# Mutations in an antibody Fv against MtaR

The site on MtaR, a bacterial LysR-family regulator of methionine biosynthesis and transport, posed a problem of mixed chemistry. Its helices placed arginines and glutamates among leucines, alanines and other nonpolar residues, so a binder had to cover hydrophobic surface while accommodating charges of both signs. All structures and binding effects described here were computed, not measured.

Target sequence: MTLQQLKYAIEVANRGSMNEAAKRLFISQPSLSNAMKDLEEELRITIFERTNKGISLSKEGAEFLAYARQVVEQAELLEARYLNAKPSPQHFSVSTQTMRSR

Starting Fv: VH: EVQLVESGPALVKPTQTLTLTCSFSGFSLSDLDLRISWIRQPPGKALEWLALIASFIPPDYITYSSSLKTRLTISKDTSKSQVVLTMTNMDPVDTATYYCARVERDYVPSSSYLDLWGRGTLVTVSS VL: QPVLTQPPSASGTPGQRVTISCSGSSSNIGKRGASWYQQVPGTAPKLLIYGNDERPSGVPDRFSGSKSATSASLAISGLQSEDEADYYCAATEVSEIFGTVFGGGTKLTVL

H: and L: mark the binder's heavy and light chains, and residues without a prefix belong to the target. Numbering is sequential along each chain.

## H:Y107V

H:Tyr107 in CDR-H3 lay against Ile10, Arg69, Val72 and Glu73 and hydrogen-bonded to Glu73. Predicted binding after H:Y107V was about the same, so the starting Fv remained the working design. Valine kept only Ile10. The pose shifted, bringing H:Arg35 near the like-charged Arg69, but H:Asp106 gained a hydrogen bond to Asn14 and a salt bridge to Arg15, which may have compensated.

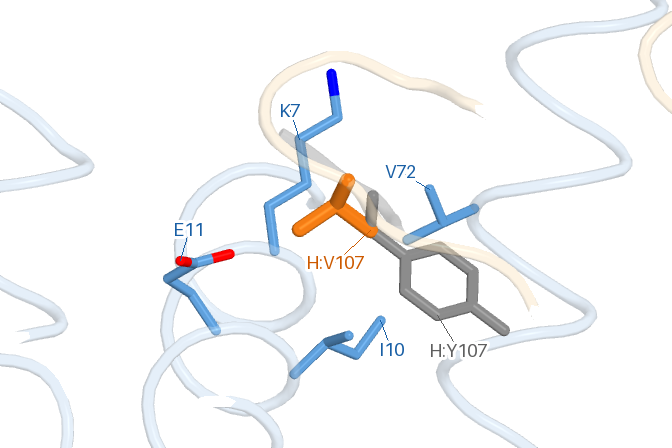
H:Y107V, with the old binder laid onto the new pose, showing the old side chain in gray, the new one in orange and target Lys7, Ile10, Glu11 and Val72 in blue. Only one of the repeated predictions is pictured each time, with dashes for its possible hydrogen bonds; only those that persist from model to model count as bonds in the text.

## L:V94W

L:Val94 in CDR-L3 touched Asn84 and formed a backbone hydrogen bond with it. L:V94W was evaluated for its effect on binding, and the prediction was neutral, so it was not kept. Tryptophan still met Asn84 but without the hydrogen bond, and nearby L:Ser95 and L:Ile97 lost some packing. The extra bulk apparently offered no net benefit.

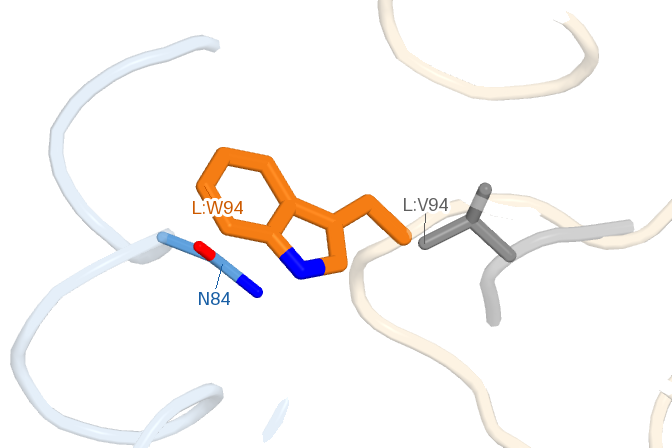
L:V94W beside target Asn84.

## H:D33N

H:Asp33 in CDR-H1 formed a salt bridge with Arg69. H:D33N yielded a far tighter predicted binder, which became the working design. In a shifted pose, asparagine hydrogen-bonded to the Ala66 backbone and rested against Ala66 and Arg69, while H:Val108 reached Lys7. An amide can donate a hydrogen bond to a backbone carbonyl, as a carboxylate cannot, and is easier to remove from water, which probably outweighed the lost ion pair.

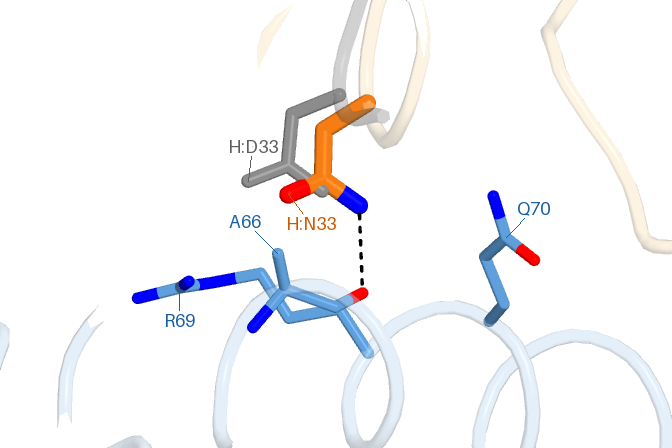
H:D33N with target Ala66, Arg69 and Gln70.

## H:N33V

This variant put valine in place of H:Asn33, the new partner of Ala66 and Arg69. With H:N33V, the binder was predicted to rank far below the working design, and asparagine stayed. The pose moved and valine touched only Ala66. Its side chain cannot hydrogen-bond, suggesting that the position needed the amide and not simply an absence of charge.

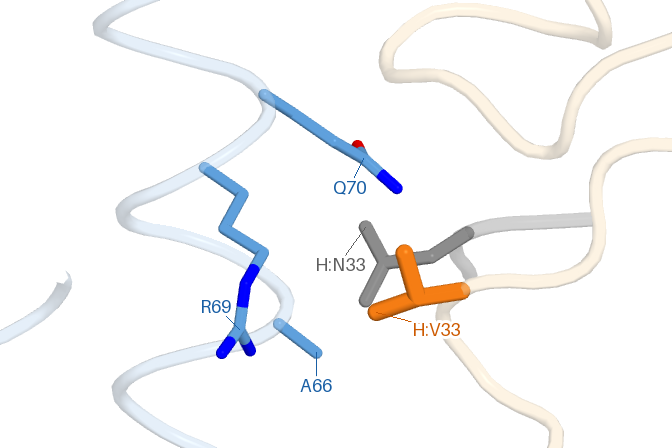
H:N33V with target Ala66, Arg69 and Gln70.

## L:I97N

L:Ile97 in CDR-L3 sat against Glu73, Glu76 and Leu77. Computed binding after L:I97N was far weaker, and the mutation was dropped. The variant could not be placed reliably on the target, so its contacts were unknown. A polar amide was plausibly a poor cover for Leu77 and the glutamates' carbon chains.

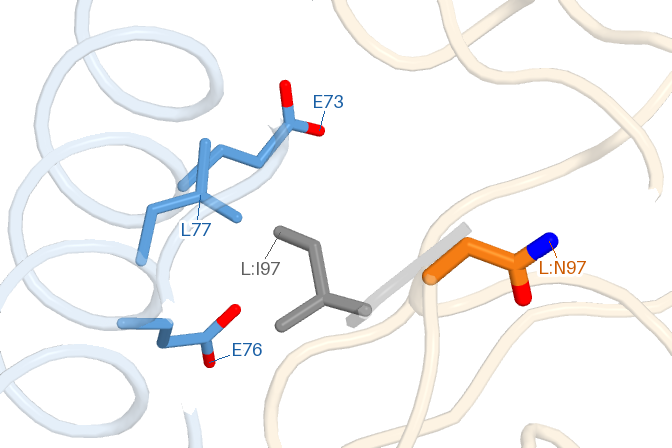
L:I97N, laid onto the earlier design's pose, with target Glu73, Glu76 and Leu77.

## H:P59N

H:Pro59 in CDR-H2 had no consistent contact with the target. When H:P59N was evaluated, the prediction was favorable, and the mutation joined the working design. The pose shifted, but asparagine found no regular partner either, so contacts did not explain the gain. Removing proline's backbone constraint may have let the loop settle differently.

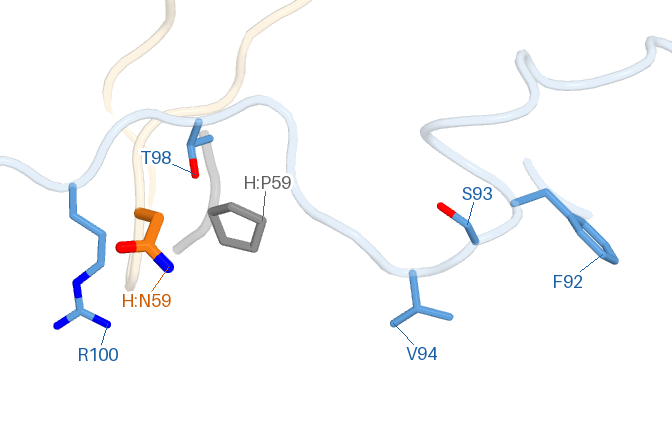
H:P59N with target Phe92, Ser93, Val94, Thr98 and Arg100.

## L:E96K

L:Glu96 in CDR-L3 only grazed Ala80. The charge reversal L:E96K yielded a predicted binder roughly equivalent to the working design and was not adopted. Lysine made no lasting contact, suggesting that charge here had little bearing on the interface.

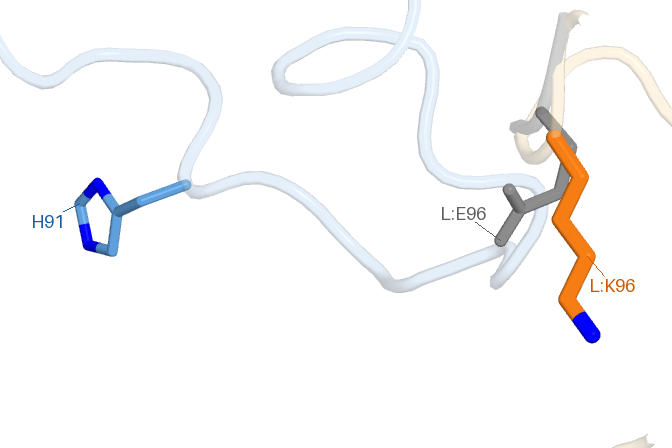
L:E96K with target His91.

## H:I57H

H:Ile57 in CDR-H2 leaned on Tyr67 and Gln70 and made a backbone hydrogen bond to Gln70. With H:I57H, the binder was expected to rank alongside the working design, so isoleucine stayed. The pose shifted and the packing disappeared, but the hydrogen bond survived. The backbone may have mattered more here than the side chain.

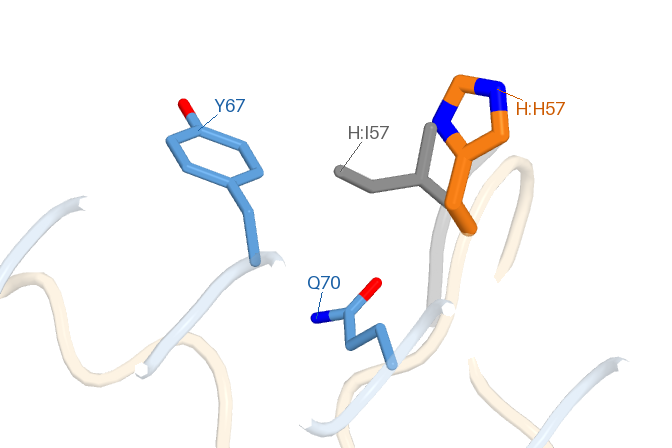
H:I57H with target Tyr67 and Gln70.

## L:E96D

L:E96D shortened the acidic side chain that brushed Ala80. Modelled binding afterward was about the same, and the variant was set aside. Aspartate had no stable target partner, and in the shifted pose L:Glu54 no longer packed against Arg24. The position again seemed peripheral.

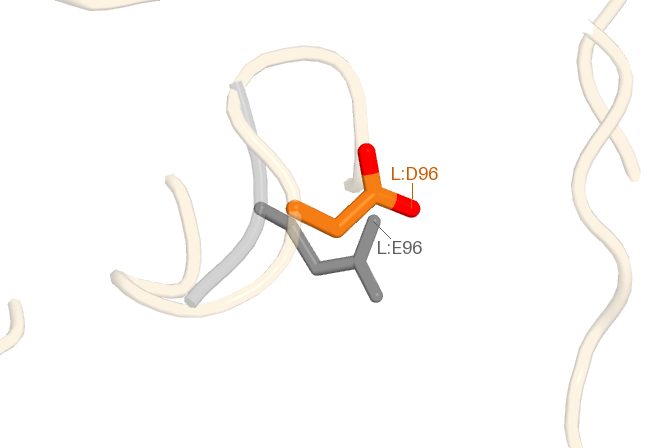
L:E96D, with the old binder laid onto the new pose and no target residue close enough to draw.

## H:R105W

H:Arg105 in CDR-H3 lay against Glu73 and formed salt bridges with Glu73 and Glu76. H:R105W was evaluated, and the predicted effect was strongly unfavorable, so arginine was retained. Tryptophan touched both glutamates but could not balance their charge, the likeliest cause. The altered pose also put H:Asp106 near the like-charged Glu11, and new backbone hydrogen bonds from CDR-H2 to Gln70 and Gln74 apparently did not compensate.

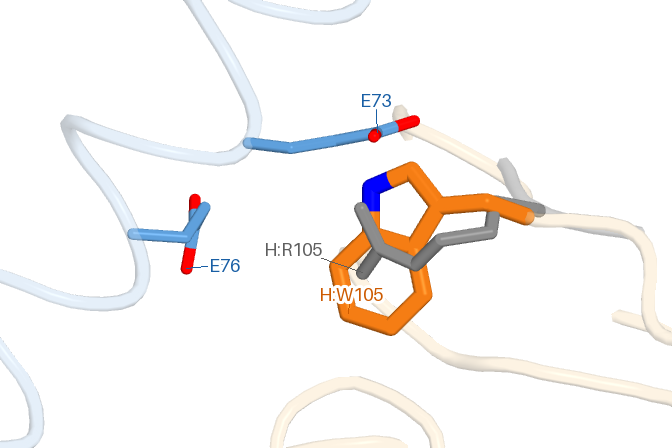
H:R105W, with the old binder laid onto the new pose, beside target Glu73 and Glu76.

## H:P109L

H:Pro109 in CDR-H3 made no persistent target contact. Applied to the working design, H:P109L yielded a tighter predicted binder and was carried forward. Leucine only skimmed Arg24, but the pose changed: H:Asp106 formed a salt bridge with Arg24, H:Val108 moved from Lys7 to Arg24, and H:Ser110 settled against Glu76. H:Arg105 let go of Glu73 while keeping Glu76. The benefit probably came from reseating the loop more than from leucine's own contact.

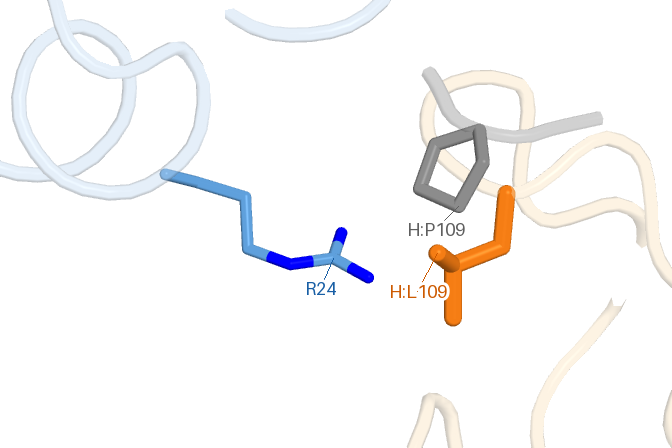
H:P109L beside target Arg24.

## L:F98Y

L:Phe98 in CDR-L3 rested on Glu73. With L:F98Y, the binder was predicted to rank level with the working design, which went unchanged. Tyrosine kept that packing, reached Leu77 and hydrogen-bonded to Glu73. The cost of stripping water from the hydroxyl may have cancelled these gains.

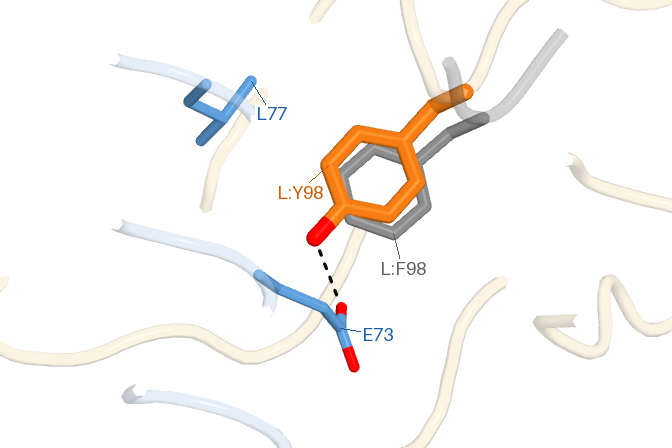
L:F98Y with target Glu73 and Leu77.

## L:F98V

L:F98V exchanged the same ring over Glu73 for a small branched side chain. Predicted binding afterward was weaker, and phenylalanine stayed. Valine made no sustained target contact, although H:Ser55 gained a backbone hydrogen bond to Gln70. It was probably too short to fill the space that either aromatic ring had occupied.

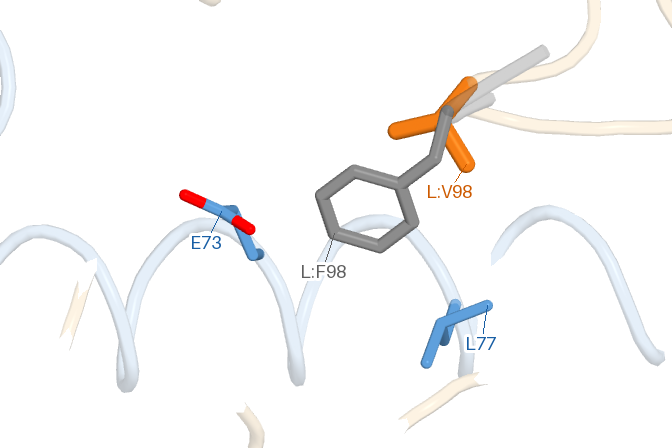
L:F98V with target Glu73 and Leu77.

## L:E96N

In the working design, L:Glu96 now made glancing contact with Arg102. L:E96N was evaluated, and the computed effect on binding was neutral, so glutamate remained. Like lysine and aspartate, asparagine found no regular partner, consistent with a side chain at the edge of the interface.

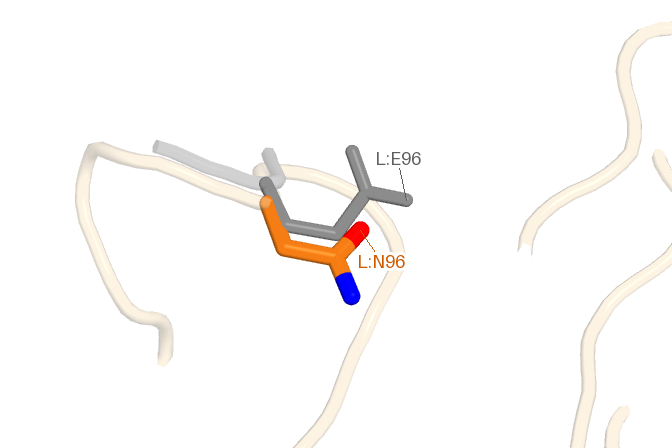
L:E96N, with the old binder laid onto the new pose and no target residue near enough to show.

## L:Y50E

The framework residue L:Tyr50 lightly touched Arg15. L:Y50E yielded a binder predicted to be about equivalent to the working design and was not kept. Despite its complementary charge, glutamate formed no stable pair with Arg15, while elsewhere L:Ile97 regained contact with Glu73. The tyrosine's marginal contact had probably contributed little.

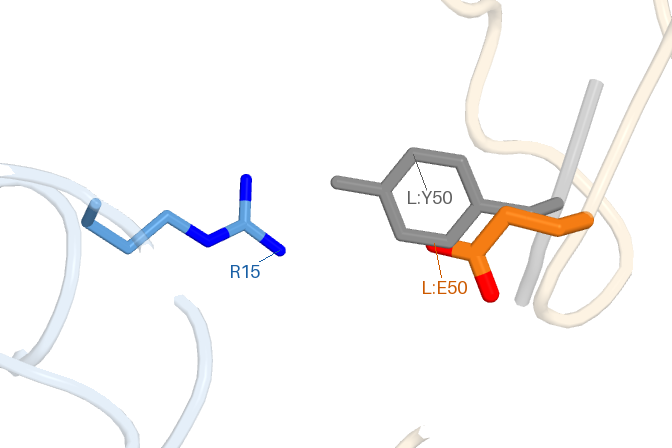
L:Y50E beside target Arg15.

## H:D33N, H:P59N and H:P109L together

The best design carried these three mutations. It was predicted to bind far better than the starting Fv, and its interface was modelled with confidence.

Final Fv: VH: EVQLVESGPALVKPTQTLTLTCSFSGFSLSDLNLRISWIRQPPGKALEWLALIASFIPNDYITYSSSLKTRLTISKDTSKSQVVLTMTNMDPVDTATYYCARVERDYVLSSSYLDLWGRGTLVTVSS VL: QPVLTQPPSASGTPGQRVTISCSGSSSNIGKRGASWYQQVPGTAPKLLIYGNDERPSGVPDRFSGSKSATSASLAISGLQSEDEADYYCAATEVSEIFGTVFGGGTKLTVL

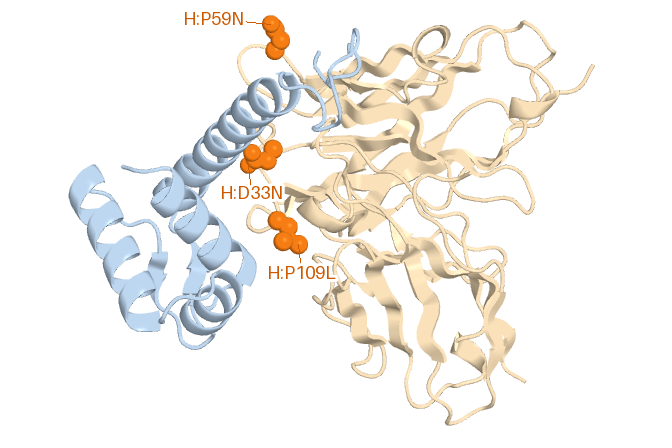
The whole final complex, with the target in pale blue, the binder in pale orange and the side chains that differ from the start as orange spheres.

## What the predictions favored

Most of the interface followed the target helix from Ala66 to Leu77. There the predictions favored an amide at H:33 to bond with the Ala66 backbone, a positive side chain at H:105 facing Glu76, a hydrophobic one at L:97 over Leu77, and an aromatic ring at L:98 against Glu73. They also favored asparagine at H:59 and leucine at H:109 over proline, probably through loop shape.

Other contacts were never tested by mutation. H:Arg35 paired with Glu73, H:Asp106 with Arg24, and L:Glu54 with Arg15 and Arg24, while H:Leu32, H:Phe56 and H:Tyr61 supplied nonpolar packing. H:Tyr107 and H:Ile57 each tolerated the one replacement tried despite their contacts, and the changes at L:50, L:94 and L:96 made little predicted difference.

The predictions argued against aspartate or valine at H:33, trading the charge at H:105 for aromatic bulk, placing a polar amide at L:97, and shrinking L:98 until it no longer reached the helix.